Q: The target is a DUF448 domain-containing protein: MSVTRMCVGCRNRSTTDSLIRVVCEDLQVIVDRNRTHGGRGAYVHCNLECVQSAAIRKALPRALRVSALLDLQALIAYVTQESEVINR

The starting binder is a nanobody, numbered sequentially along its chain: QVQLQESGGGLVQAGGSLRLSCAASGTTISSIDIGWYRQAPGKQREWVAGILSGGLIAYADFVKGRFTISRDNAKNTVFLQMNSLKPEDTAVYYCNRLPLKPGGGIEPWGKGTQVTVSS

The two are predicted to dock like this:
């Protein structure tokens, strides 16, 4: 059975099939595609609306327990390119 | 109604630079997410760079620091500064809104602006 998690962007609970897991590495938010990365993770819907909402609310530093500014470039690139594959 | 107009393309030698412009009308550029895309003949259109309404920026891996996206709110315009151009950068470049959700659709494409990089 699929586990549910809360999206840190919209704060709705979803099955983990519709969410991406992210972790912090060297103050960068990295997508944990296979959910094999150790350490604290957070979950967000794979879309820019939820990623932007999480960024505006500073939800990612809080969820990942990091007190510094996080680089979201890799996360935004990942989500943008995934959206383009679906829209093709 | 939001309209986006691409300009700034041209013919340039390898190693050269060009600055593309995406001028907006019908909305304030800082309230929407904008992306640059490109399509070479016989290839699928691909995302190049994006700037979100909140100012966050991201690039495709192939950019490798050669391009810089920026926004000038006074001109209601998004720019793509392209440096160290290579022949493989030859394509029609488009700007459009970034999709908010997967499968959410993208506004109709404009005519684009041709970039041709000769060796």

A: All structures and binding outcomes here are computational predictions, not measurements.

Q: Binder S53 hydrogen-bonds to target Q52, and P102 rests against target C46, N47 and I86. Would S53->H with P102->Y strengthen the grip?

A: No, the predicted grip is far weaker, and no reliable pose emerges. The larger rings may crowd the interface.

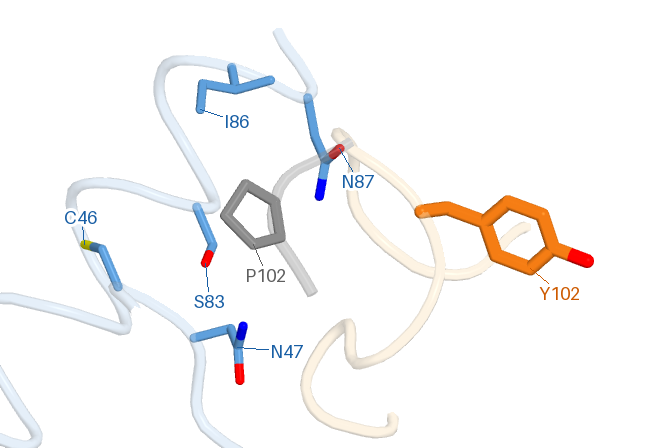
P102->Y overlaid on the reference pose near target C46, N47 and I86, with the old side chain gray, the new one orange and target residues blue. Each close-up shows one of several predicted models, with close polar atoms joined by dashes; some don't hold up in repeat predictions, and the text doesn't count them.

Q: Binder L100 makes backbone hydrogen bonds with target L48 and E49, as G103 does with target N87. Judge L100->T with G103->I: does binding drop?

A: Yes, predicted binding drops steeply, leaving the binder's placement uncertain. Both replacements branch close to the backbone and might distort the CDR3 loop.

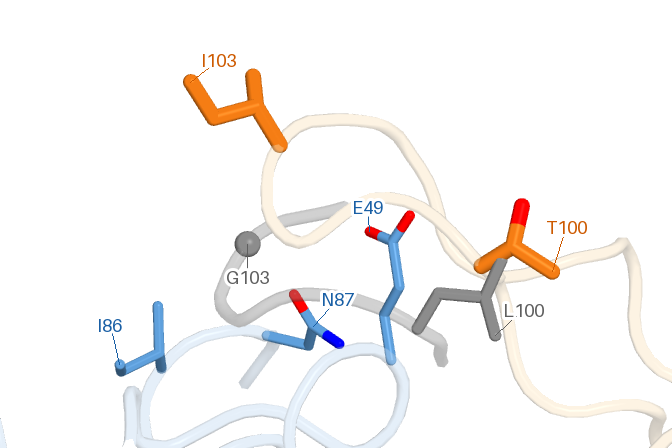
L100->T and G103->I overlaid on the reference pose near target E49, I86 and N87.

Q: Binder D33 hydrogen-bonds to target Q52, and L100 has those backbone bonds. What verdict would you give D33->F with L100->P?

A: Favourable; predicted binding goes up, and this mutant becomes the reference. F33 lies against target L48, E49 and Q52, while binder S53 and G54 gain backbone hydrogen bonds to Q52. P100 only grazes target N87, and binder K101 loses its salt bridge to target E49. The ring's nonpolar packing may outweigh the losses, though neither change is isolated.

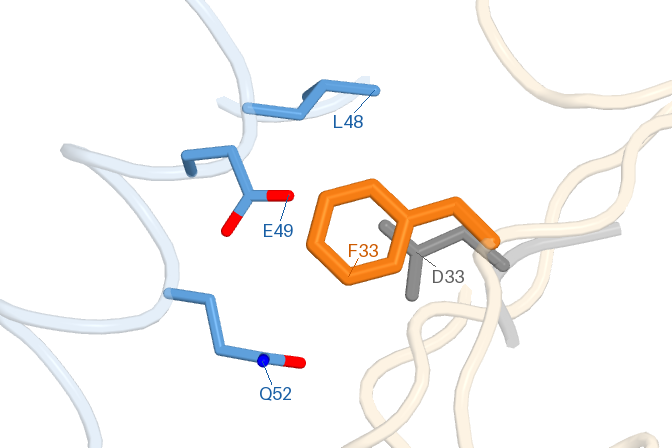
D33->F beside target L48, E49 and Q52.

Q: Binder F33 now covers that patch, and A58 touches target Q73 and I76. Does F33->M with A58->R raise, lower or preserve binding?

A: It lowers predicted binding greatly, with no dependable pose. Arginine may not fit where alanine meets the helix, and losing the ring could also hurt.

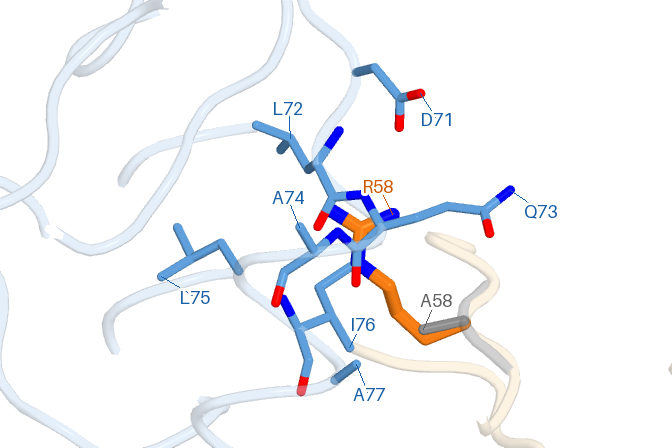
A58->R overlaid on the reference pose near target Q73, I76 and A77.

Q: Binder L52 contacts target L48 and Q52, and P99 contacts target S83. Would L52->D with P99->M tighten the grip?

A: No, the modelled grip weakens sharply, and the pose is unresolved. Placing a charge against the nonpolar target L48 is a plausible cost.

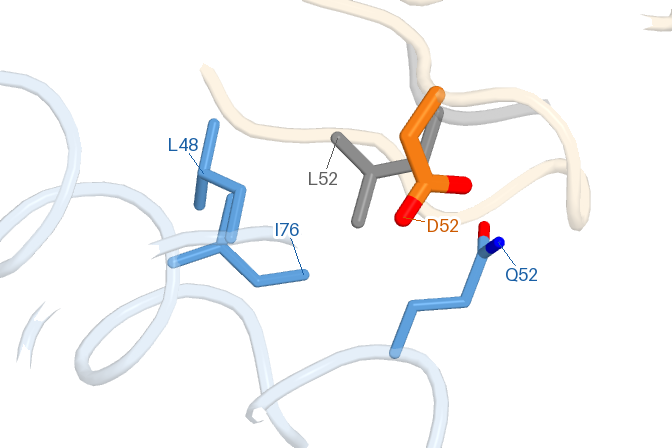
L52->D overlaid on the reference pose near target L48, Q52 and I76.

Q: Binder L52 has those same partners, while I57 just brushes target Q73 and I76. Does binding drop with L52->H and I57->P?

A: Yes, computed binding falls a long way, with no convincing pose. Histidine may be too polar here, and proline could bend the binder's strand.

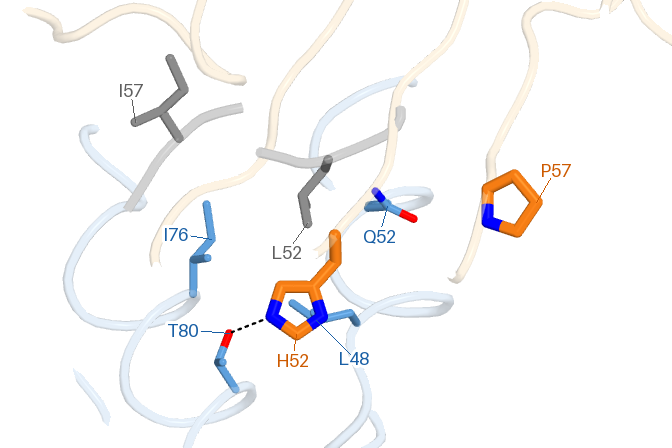
L52->H and I57->P with target L48, Q52, I76 and T80.

Q: Binder L98 touches target T80 and, like L52, target L48. What is your verdict on L52->M with L98->M?

A: Unfavourable; predicted binding goes down. Both methionines keep the old contacts and M52 adds target I76, though binder A58 loses target Q73. These contacts do not readily explain the decline.

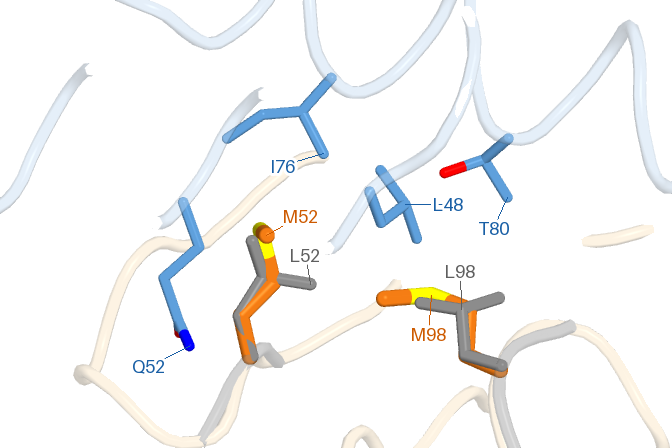
L52->M and L98->M with target L48, Q52, I76 and T80.

Q: Binder G54 hydrogen-bonds through its backbone to target Q52, which L52 also touches. Indicate whether L52->V with G54->P raises, lowers or preserves binding.

A: It lowers predicted binding. V52 keeps leucine's partners, and binder L56 gains target Q52 and A55, but binder positions 53 and 54 lose their hydrogen bonds to Q52. Proline, rigid and lacking a backbone NH, probably disrupts that network.

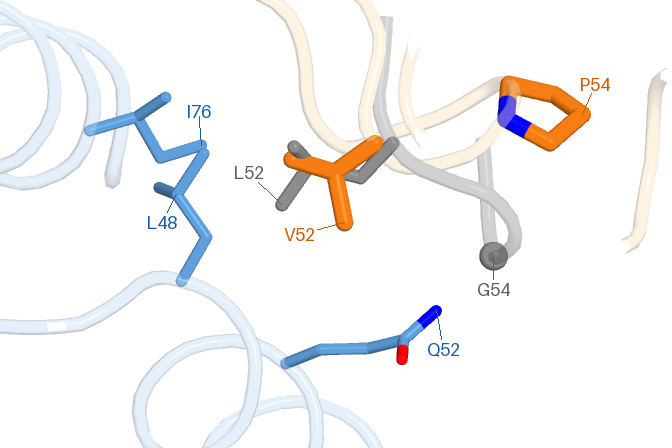
L52->V and G54->P with target L48, Q52 and I76.

Q: Binder S53 and G54 both hydrogen-bond to target Q52. Would S53->N with G54->S strengthen the grip?

A: No, predicted binding stays roughly level, so the reference stands. N53 keeps only the backbone bond, while S54 adds a hydrogen bond to target Q52 and packs against it and target I56. Gain and loss may cancel.

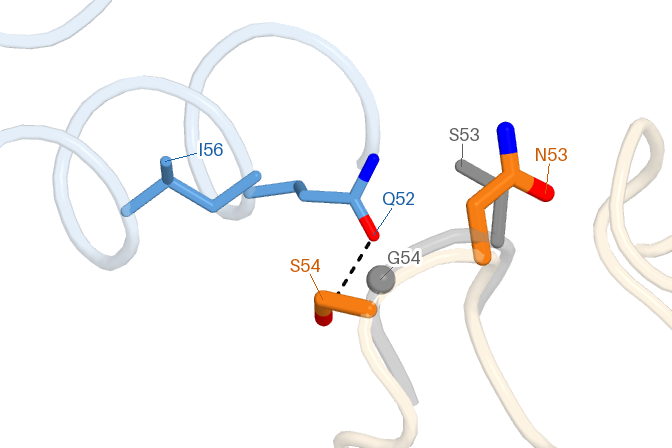
S53->N and G54->S beside target Q52 and I56.

Q: Binder G54 offers target Q52 only its backbone, and P99 leans on target S83. Judge G54->V with P99->R: does binding drop?

A: No, predicted binding climbs, making this the reference. V54 keeps the backbone bond and nestles against target Q52 and I56, while R99 reaches target N87. Binder L52 regains target I76, and P100 pairs its backbone with target L48 and E49. Valine may suit the nonpolar I56, but either change could contribute.

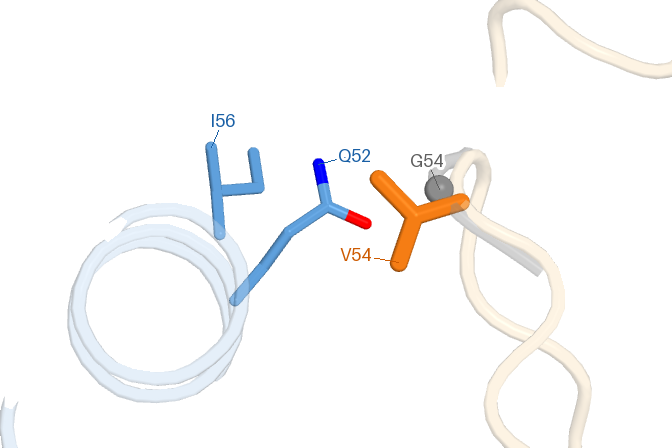
G54->V beside target Q52 and I56.

Q: Binder A58 sits against target Q73, I76 and A77, and P100 has that backbone pairing. How would you rate A58->R with P100->Q?

A: Very unfavourable; computed binding plunges, and no trustworthy pose remains. Arginine at 58 again accompanies a collapse, suggesting too little room there.

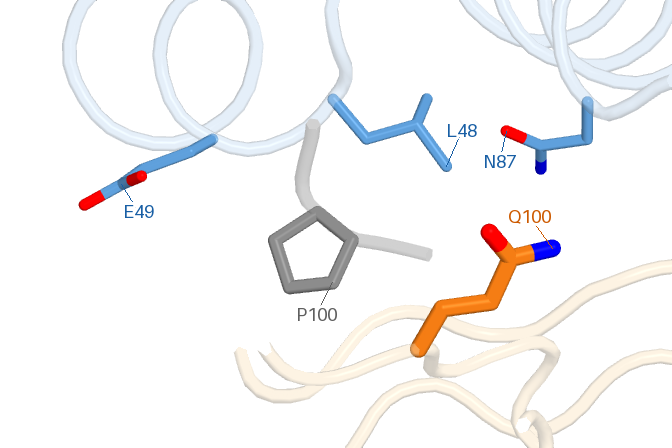
P100->Q overlaid on the reference pose near target L48, E49 and N87.

Q: Binder A58 faces that same helix, and K101 forms a salt bridge with target E49. Does A58->Q with K101->R raise, lower or preserve binding?

A: It lowers predicted binding severely, with no clear placement. Arginine retains lysine's charge, so crowding by glutamine seems the likelier cause.

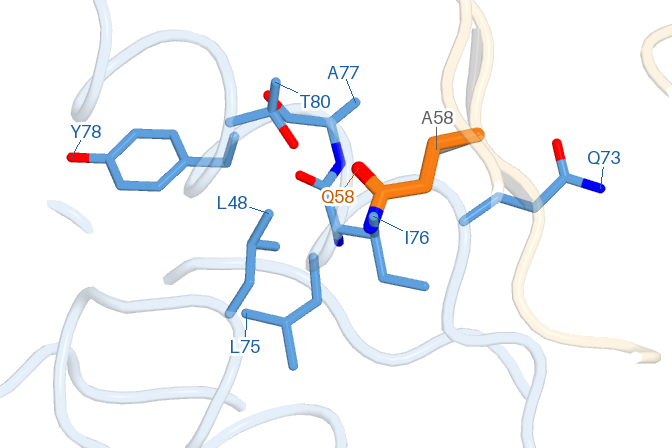
A58->Q overlaid on the reference pose near target Q73, I76 and A77.

Q: Binder P100 bonds to the backbone of target L48 and E49, while E107 has no lasting target contact. Would P100->L with E107->S strengthen the grip?

A: Yes, the predicted grip strengthens, and this mutant becomes the reference. The restored L100 keeps the bond to target L48 and packs against E49. Binder R99 gains a hydrogen bond to target S83's backbone, though K101 loses its salt bridge. Leucine may let the loop settle better; S107 stays clear of the target but could act indirectly.

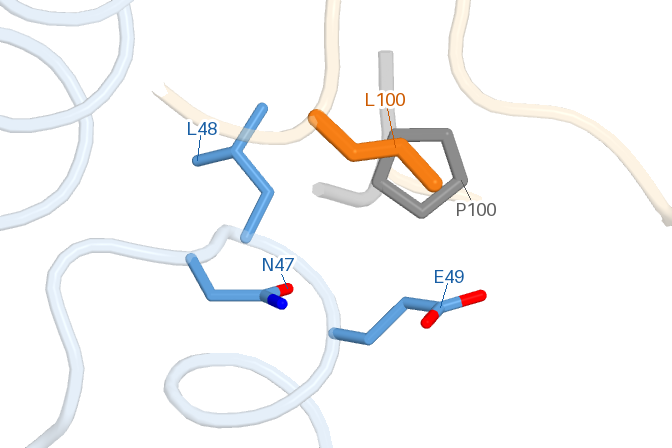
P100->L beside target N47, L48 and E49.

Q: Binder Y59 skims target Q73 and A77, and L100 meets target L48 and E49. Judge Y59->W with L100->R: does binding drop?

A: No, predicted binding holds steady, and the reference stays. W59 gains packing and a backbone hydrogen bond with target Q73, and R100 adds a salt bridge to target E49. Binder R99 and K101 lose hydrogen bonds to target S83, perhaps offsetting those gains.

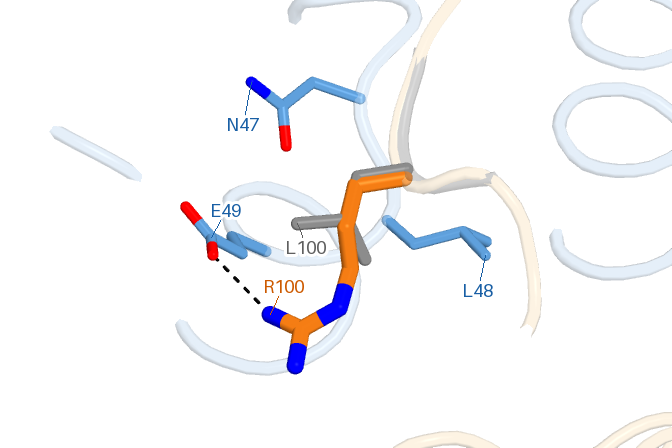
L100->R beside target N47, L48 and E49.

Q: Binder L52 touches target L48, Q52 and I76, and S53 hydrogen-bonds to Q52. What verdict would you give L52->Y with S53->M?

A: Strongly unfavourable; predicted binding goes far down. Y52 gains a hydrogen bond to target T80, but M53 merely rests on target Q52. Binder V54 also loses its bond to Q52, and F33 leaves target L48 and E49. The added bulk probably displaces these neighbours.

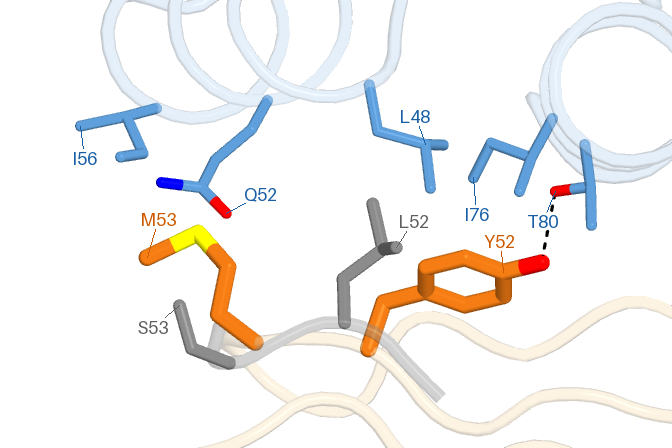
L52->Y and S53->M with target L48, Q52, I56, I76 and T80.

Q: Binder K101 touches target N47 and bonds through its backbone to target S83, while P102 contacts target C46, E82 and S83. Does K101->R with P102->A raise, lower or preserve binding?

A: It preserves predicted binding, leaving the reference unchanged. R101 forms a salt bridge with target E49, possibly compensating for its lost S83 bond and A102's faint contact with target E82 and S83. This tolerance adds to the suspicion that A58->Q caused the earlier collapse.

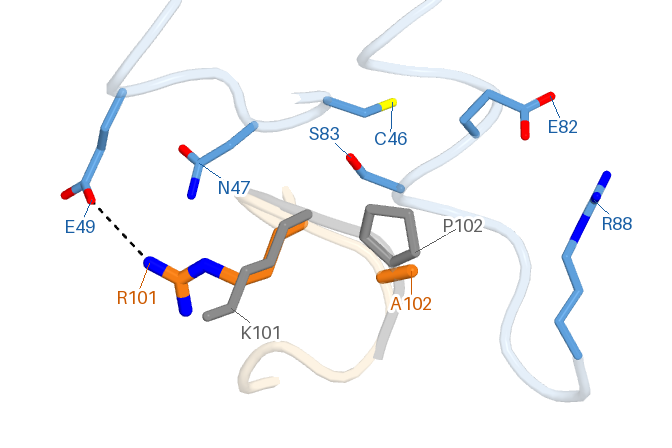
K101->R and P102->A with target C46, N47, E49, E82 and S83.

Q: Which design is best overall?

A: The one carrying D33->F, G54->V, P99->R and E107->S, with leucine back at 100. It is predicted to bind far better than the start, with a confidently modelled interface.

Its sequence is: QVQLQESGGGLVQAGGSLRLSCAASGTTISSIFIGWYRQAPGKQREWVAGILSVGLIAYADFVKGRFTISRDNAKNTVFLQMNSLKPEDTAVYYCNRLRLKPGGGISPWGKGTQVTVSS

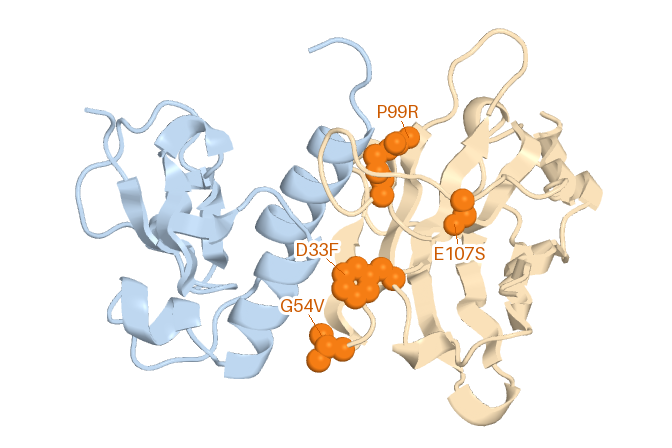
The final complex, with the target pale blue, the binder pale orange and side chains differing from the start as orange spheres.

Q: What does this target want from a binder?

A: The predictions favour nonpolar cover for target L48 and I76, supplied by binder F33, L52, L56 and L98. They favour hydrogen bonds to target Q52 from binder positions 53 and 54, with serine and valine suiting that turn. In the framework, W47 lies against target A77, T80 and Q81, and Y37 bonds to target E84, though neither is varied. In CDR3, L100 pairs with target L48's backbone while R99, K101 and P102 gather around target S83; an added salt bridge to target E49 comes with no net gain.

Because changes come in pairs, individual blame is an inference. Still, the predictions favour keeping leucine at binder position 52 and a small residue at 58, and avoiding bulk at 53 or 102 and proline at 54.